# Antibody variants against a Nif11-like leader peptide domain-containing protein

The target was a Nif11-like leader peptide domain-containing protein from Xanthomonadaceae, possibly a single domain of it, and the binder was an antibody Fv.

Target sequence: MTQFNIRLDQRLDDLATFERRLQAQDPAALADTDASDILRVSTSLGEDEIAASLRMAGHTGETVQIERQASTCCGGCGG

Starting Fv: VH: QVQLVQSGAEVKKPGASVKVSCKAFGYTFTSHNMHWVRQAPGQGLEWVGWIIADRGVTNYAQKFQGRVTMTRDTSISTAYMELSRLRSDDTAVYYCARLDLDLFAFDIWGQGTMVTVSS VL: DIQMTQSPSSVSASVGDRVTIACRASESIEDDLNWYQQRPGKAPQLLIYAASTLQSGVPSRFSGSGSGTDFTLTINSLQPEDFATYYCQQVFKNPFTFGGGTKLEIK

Backbone model:
Amino acid sequence: MTQFNIRLDQRLDDLATFERRLQAQDPAALADTDASDILRVSTSLGEDEIAASLRMAGHTGETVQIERQASTCCGGCGG
Amino acid sequence: QVQLVQSGAEVKKPGASVKVSCKAFGYTFTSHNMHWVRQAPGQGLEWVGWIIADRGVTNYAQKFQGRVTMTRDTSISTAYMELSRLRSDDTAVYYCARLDLDLFAFDIWGQGTMVTVSS
Amino acid sequence: DIQMTQSPSSVSASVGDRVTIACRASESIEDDLNWYQQRPGKAPQLLIYAASTLQSGVPSRFSGSGSGTDFTLTINSLQPEDFATYYCQQVFKNPFTFGGGTKLEIK
């Protein structure tokens, strides 16, 4: 699983449909938005799969910034 | 032109393994997923699994878990499917197919590789 | 797993006929349904995606319709080159599954 933070120029209108499209390939995929309207995605899929799902929701590549996050630090990381 | 070219036919004995290759031409190999589908003689299409060409992440149909391994070599734009502990009901044509992420469909298929498993 | 059921399993028709092939999903797949044509001895080829959208280069005599669980492929003026087996495929939920196929024989 990899975490992605995604900046959009407009709010994603239908988060549930976007999440379902990802889950069609990766059933464990999750998507949500934070209070700052950053779209967060957890998936085994890559940036190209995420970008394609965003294009289907009307968000094209020039205004979409997909940022891969470092692995999520667990409670055991460095103590 | 966009195409997928697969390795040649294989004849194997039960218990052996087979590795089929699928070389991509005319598109950016790492920007798409590669799926594998098989077809037993006179039968329909059966999905085997996928590999993300860029990341090497795989997902296999439950039926093939433990016997199938999908890999790729991005330097030569080639995907591989290896099936182990072969049995006679693995006799089939094996296809690679590109998932077009915008169509969400298999828009390009390899020509198929016949794998025959017999004593 | 989503089960895809095609009917009929085979059909015989004449050149110029209208042929309809049905595909039913075991649960709603919205419009995430693709159709493929496979000529004897050849790899499948994409005809229709998203239930009703023709792939580039596909003749307009082919059409797809339906949503939810019931889908139809129609050929409106059957040509000799349409002799093939037709498969539906759902792409709504992993694993992607195919219908059992419909063999079209031309008299």

The site included a helical stretch bearing R20, R21, A24 and Q25, with P27 in the following loop. It also took in the S44–G46 loop and a helical stretch running from the acidic E47, D48 and E49 to R55 and M56.

Antibody residues carry H: or L: for the heavy or light chain, and target residues have no prefix. Numbering is sequential along each chain and follows no antibody scheme. All structures and binding effects here were computed rather than measured, and may be mistaken. Each design was built on and compared with the current lead, initially the starting Fv.

## CDR-H2 and the light-chain contacts

Design 1 carried H:I52L and outperformed the starting Fv in silico. Isoleucine at this CDR-H2 position lay against L45, and leucine kept that contact while also reaching E49. The two side chains are the same size, so moving the branch point away from the backbone probably gave a better fit. This design became the current lead.

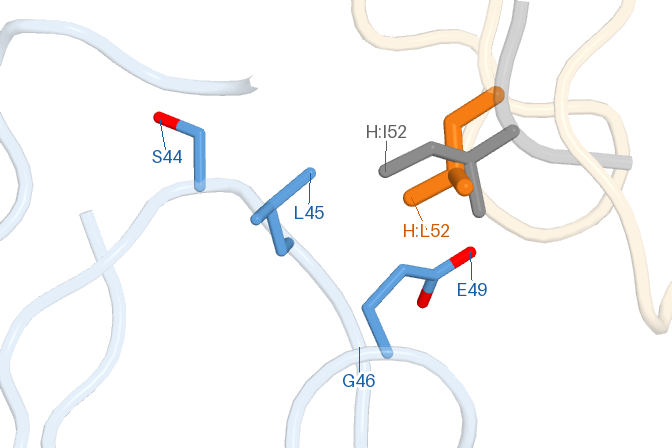
H:I52L beside L45 and E49, with the old side chain in gray, the new one in orange and target residues in blue. These views use one predicted model apiece and draw its polar contacts as dashes; the discussion ignores those that don't recur across predictions.

With L:D32Y in design 2, predicted binding was reduced. The CDR-L1 aspartate had formed salt bridges with R20 and R21, whereas tyrosine only rested against them. A neutral ring was apparently a poor exchange for a negative charge beside two arginines, and the aspartate stayed.

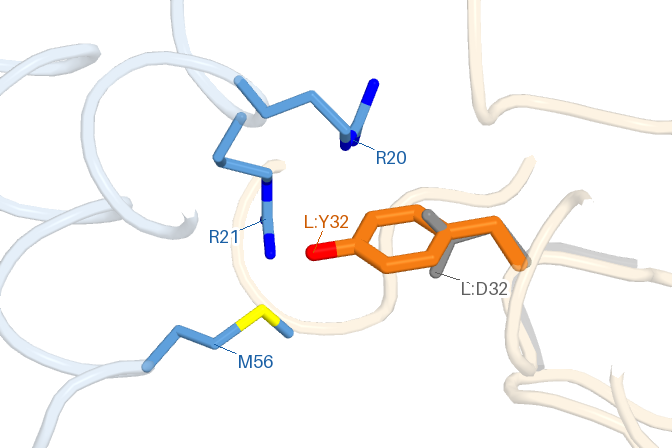
L:D32Y with target residues R20, R21 and M56.

Design 3, L:K93Y, left predicted binding essentially unchanged. The CDR-L3 lysine only grazed A24, and tyrosine brushed Q23, A24 and P27 without settling against any of them. The position seemed too peripheral for a ring to add much, and the mutation was not kept.

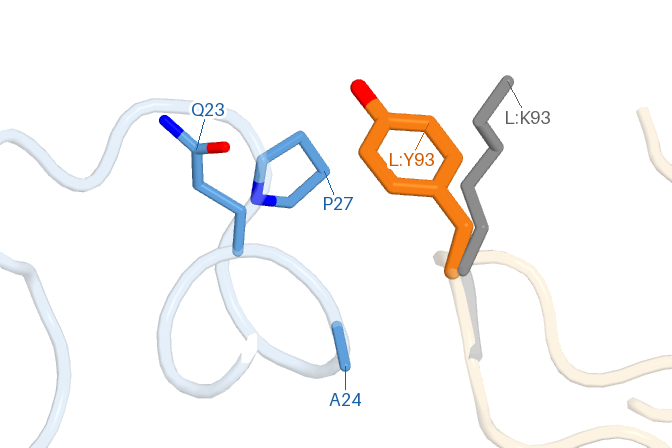
L:K93Y near Q23, A24 and P27.

## Around Q25 and the S44 loop

Design 4 combined H:L99D with L:F96Y and was computed to be highly unfavorable. In the current lead, H:L99 in CDR-H3 lightly touched Q25, and L:F96 in CDR-L3 sat against A24. The variant could not be placed reliably on the target, so its contacts were unknown. Adding a charge and a hydroxyl at these hydrophobic positions may have been costly, but neither mutation could be blamed alone. Both were dropped.

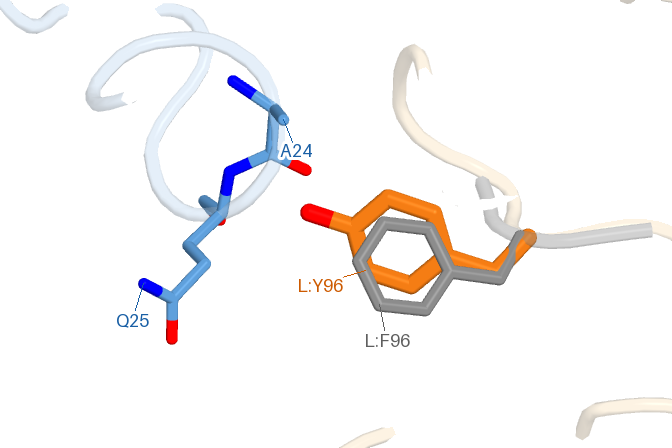
L:F96Y near A24 and Q25, with the variant superimposed on the earlier design's pose.

Design 5 introduced H:V57A in CDR-H2, and predicted binding was much stronger. Valine and alanine both packed against S44, so the local contacts did not explain the size of the effect. Elsewhere, L:N94 gained a hydrogen bond to the Q25 backbone, suggesting that the smaller side chain let the Fv settle a little differently. The current lead now carried H:I52L and H:V57A.

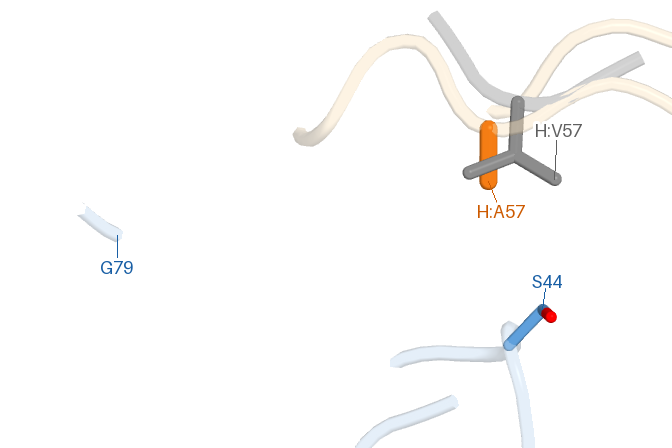
H:V57A with target residues S44 and G79.

## CDR-H3 and neighboring heavy-chain positions

Design 6 paired H:L99N with H:D102A and gave a large predicted loss. H:L99 had been packed against Q25, while H:D102 formed a salt bridge with the target's R55. No dependable model of the new complex emerged. Alanine cannot make that salt bridge and asparagine offers less hydrophobic surface than leucine, so either or both may have contributed. Neither was retained.

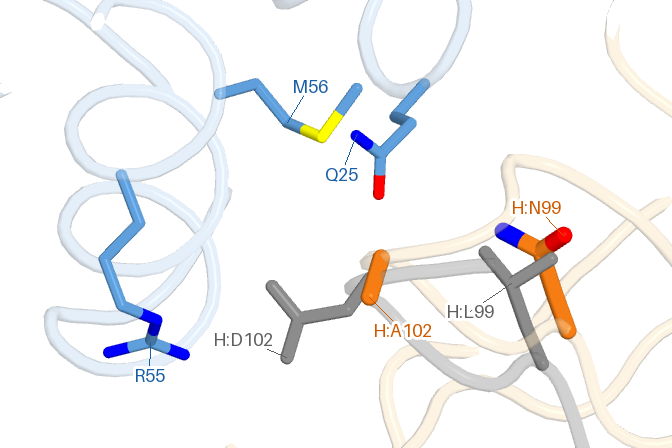
H:D102A and H:L99N with target residues Q25, R55 and M56.

H:F104D, in design 7, underperformed the current lead by a wide margin in silico. The CDR-H3 phenylalanine had covered A24 and Q25, while aspartate contacted M56 instead. A short, charged side chain probably could not replace the broad surface that the ring laid against the helix. Phenylalanine was kept.

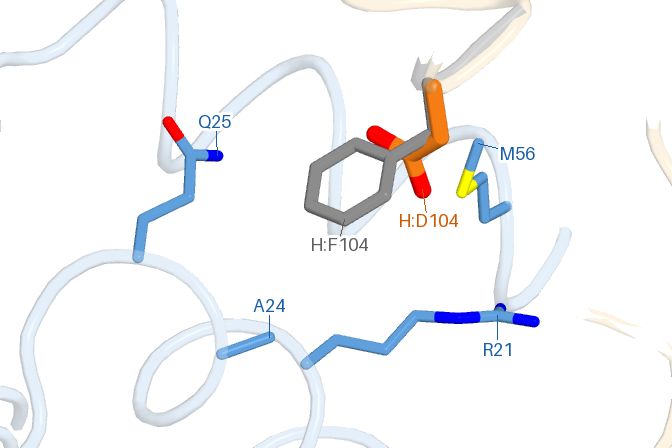
H:F104D among R21, A24, Q25 and M56.

For design 8, with H:N33R and H:N59Q, predicted binding was far weaker. H:N33 in CDR-H1 had been hydrogen-bonded to Q25, and H:N59 in CDR-H2 had only skimmed Q25 and P27. The variant's binding orientation was uncertain. A long arginine may not have fitted where asparagine made a close polar contact, although the glutamine's share was unknown. The current lead stood.

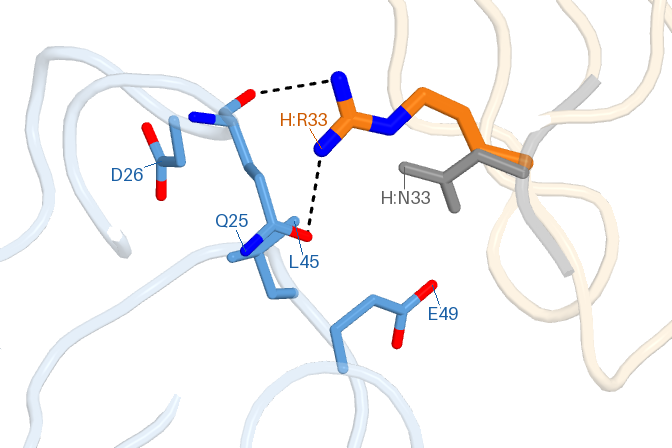
H:N33R with Q25, D26, L45 and E49.

## CDR-L3 and the CDR-H2 edge

Design 9 made the CDR-L3 mutation L:F92Y and was computed to be about neutral. Both residues lay against R20 and hydrogen-bonded to it through their own backbone. The added hydroxyl appeared neither to help nor to interfere, and the current lead kept phenylalanine.

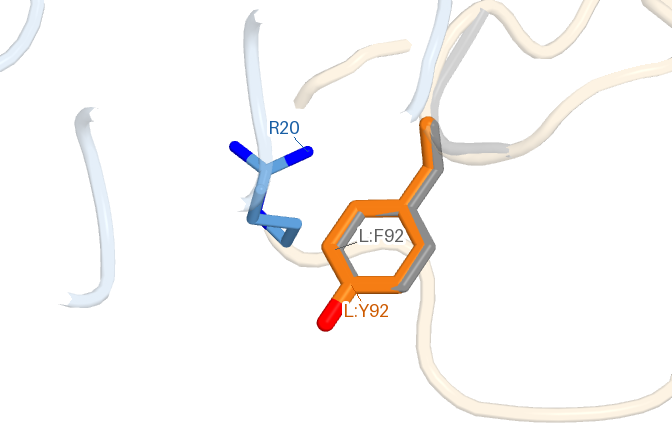
L:F92Y beside the target's R20.

In design 10, H:R55N together with L:N94S reduced predicted binding. H:R55 in CDR-H2 had formed a salt bridge with E47 while lying near the like-charged R68, and asparagine replaced both with a hydrogen bond to the S44 backbone. L:N94 had bonded to the Q25 backbone and leaned on P27. Serine bonded to the A24 backbone instead, and L:F96 gained contact with Q25. Losing the salt bridge, the P27 packing or both may have outweighed the new contacts, and the pair was set aside.

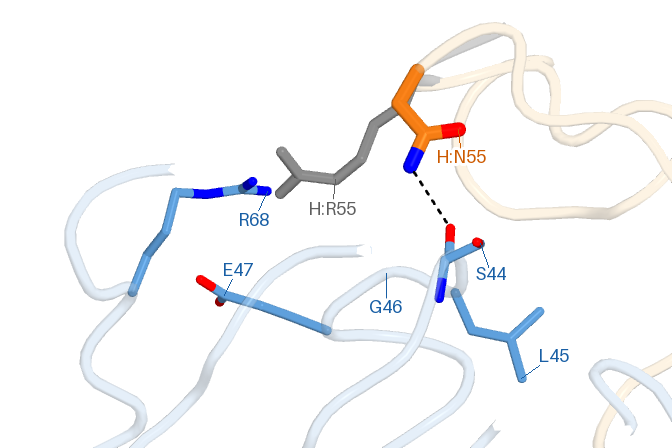
H:R55N with the S44–G46 loop, E47 and R68.

Design 11 brought together H:S31D and L:N94R, for a large predicted loss. H:S31 in CDR-H1 had been just within reach of D48, and L:N94 had engaged Q25 and P27. The variant had no trustworthy placement from which to read new contacts. Aspartate might have been repelled by D48, and arginine might have been hard to accommodate near P27, but the two effects were not separated. Neither mutation went forward.

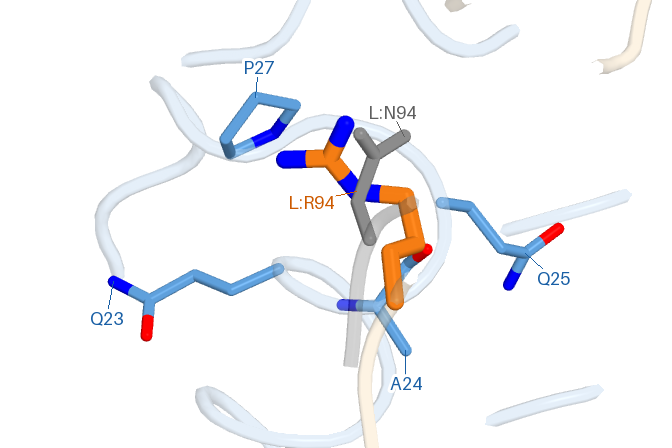
L:N94R with Q23, A24, Q25 and P27.

L:F92V, in design 12, was computed to be strongly unfavorable. Phenylalanine had provided packing and a backbone hydrogen bond at R20, and valine lost both, making only glancing contact with R20 and A24. Since tyrosine had been tolerated, the position seemed to need an aromatic ring large enough to lie along the arginine. The current lead was unchanged.

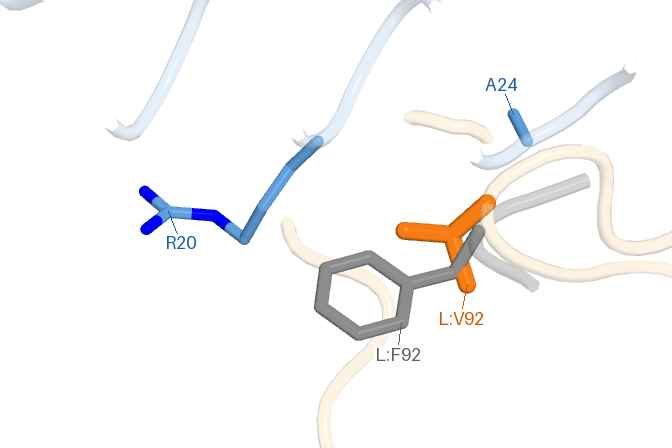
L:F92V near R20 and A24.

Design 13 carried L:N94S alone and underperformed in silico. Serine made hydrogen bonds to the backbone of A24 and Q25, and L:F96 again picked up Q25, but asparagine's packing against P27 disappeared. The extra polar contacts apparently did not make up for that. The serine, which was not kept, could thus have accounted for the loss in design 10, leaving the effect of H:R55N unresolved.

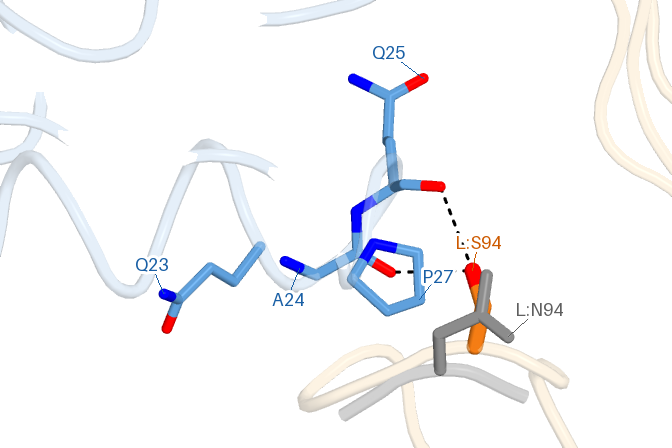
L:N94S alongside Q23, A24, Q25 and P27.

## The R20–P27 stretch and the acidic patch

With L:D32R and L:F96V in design 14, predicted binding was greatly reduced. L:D32 had paired with R20 and R21, and L:F96 had rested on A24. Modelling gave no reliable arrangement for the variant. Placing an arginine beside two others would be expected to cause repulsion, consistent with the preference for aspartate in design 2, though the smaller valine may also have cost packing. Both mutations were discarded.

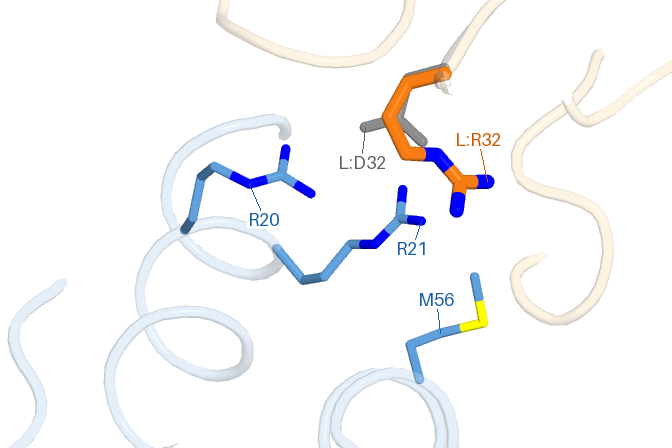
L:D32R near R20, R21 and M56, with the variant overlaid on the earlier design's pose.

Design 15, H:T30R plus L:K93I, heavily underperformed the current lead in silico. H:T30 in CDR-H1 had marginal contact with D48, and arginine found no consistent partner on the target. Isoleucine grazed A24 just as L:K93 had. These small differences did not explain so large a loss, and the mutations were not carried forward.

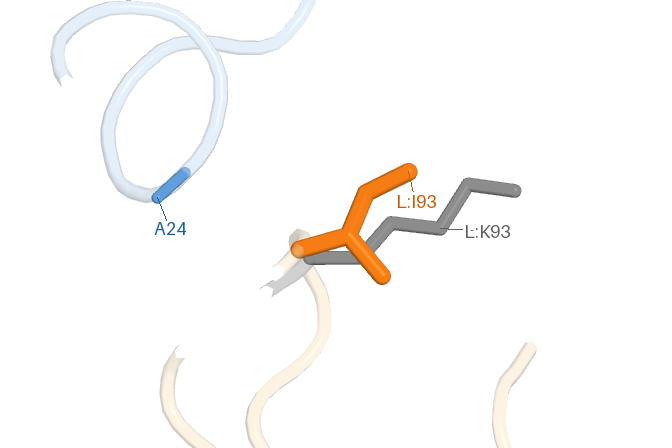
L:K93I next to the target's A24.

Design 16 combined H:L99K with L:N94I, and predicted binding was improved. Lysine preserved leucine's packing against Q25 and added a salt bridge with E49, a role suited to its long aliphatic stem and charged tip. The aspartate and asparagine tried there earlier had neither that reach nor a positive charge.

In the light chain, isoleucine gave up asparagine's hydrogen bond to the Q25 backbone, but packed against both Q25 and P27 and made a main-chain hydrogen bond with the A24 backbone. Elsewhere, H:S31 gained packing and a hydrogen bond at D48, H:H35 bonded to Q25, and H:L101 lost contact with A52. Neither mutation was tested alone, so the gain belonged to the pair, and both entered the current lead.

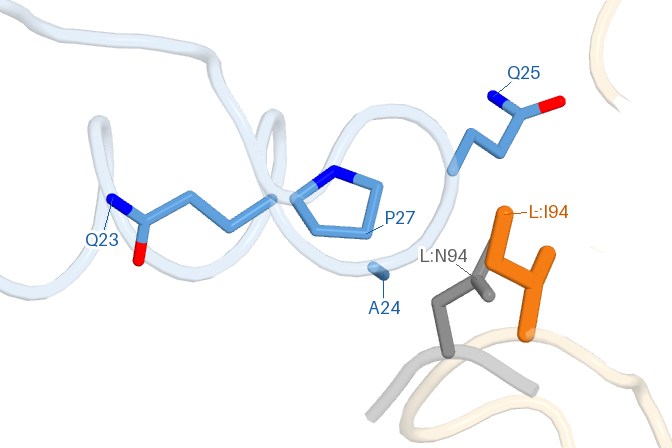
L:N94I with Q23, A24, Q25 and P27.

## The whole interface

The best design overall was design 16, carrying H:I52L, H:V57A, H:L99K and L:N94I. Its predicted binding was much stronger than that of the starting Fv, and its interface was modelled with confidence.

Its sequence: VH: QVQLVQSGAEVKKPGASVKVSCKAFGYTFTSHNMHWVRQAPGQGLEWVGWILADRGATNYAQKFQGRVTMTRDTSISTAYMELSRLRSDDTAVYYCARKDLDLFAFDIWGQGTMVTVSS VL: DIQMTQSPSSVSASVGDRVTIACRASESIEDDLNWYQQRPGKAPQLLIYAASTLQSGVPSRFSGSGSGTDFTLTINSLQPEDFATYYCQQVFKIPFTFGGGTKLEIK

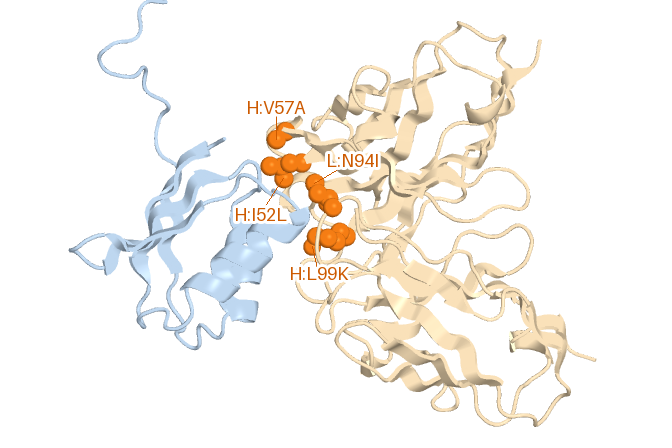
The whole complex, with the target in pale blue, the Fv in pale orange and side chains that differ from the start as orange spheres.

Along the R20–Q25 helix, the predictions favored acidic and aromatic partners. L:E30 paired with R20, and L:D32 with both R20 and R21. L:F92 lay along R20, where tyrosine served about equally well, while H:F104 and L:F96 covered A24 and Q25. H:N33, H:H35 and H:W50 surrounded Q25 with hydrogen bonds, though none was varied alone.

At the S44–G46 loop, the favored side chains were leucine at H:52 and a small alanine at H:57. Beyond it, the modelled interface matched charges: H:R55 with E47, H:K99 with E49, H:D54 with R68, and H:D102 with the target's R55. Lysine at H:99 was favored in combination with isoleucine at L:94, which maintained packing against P27.

The predictions argued most directly against replacing the acid at L:32 with a neutral ring, giving up the rings at H:104 or L:92, and shrinking L:94 to serine. With less certainty, because the mutations came in pairs, they also disfavored short polar residues at H:99, arginine at H:33 or L:94, removal of the H:102 charge, and new charges facing like charges on the target.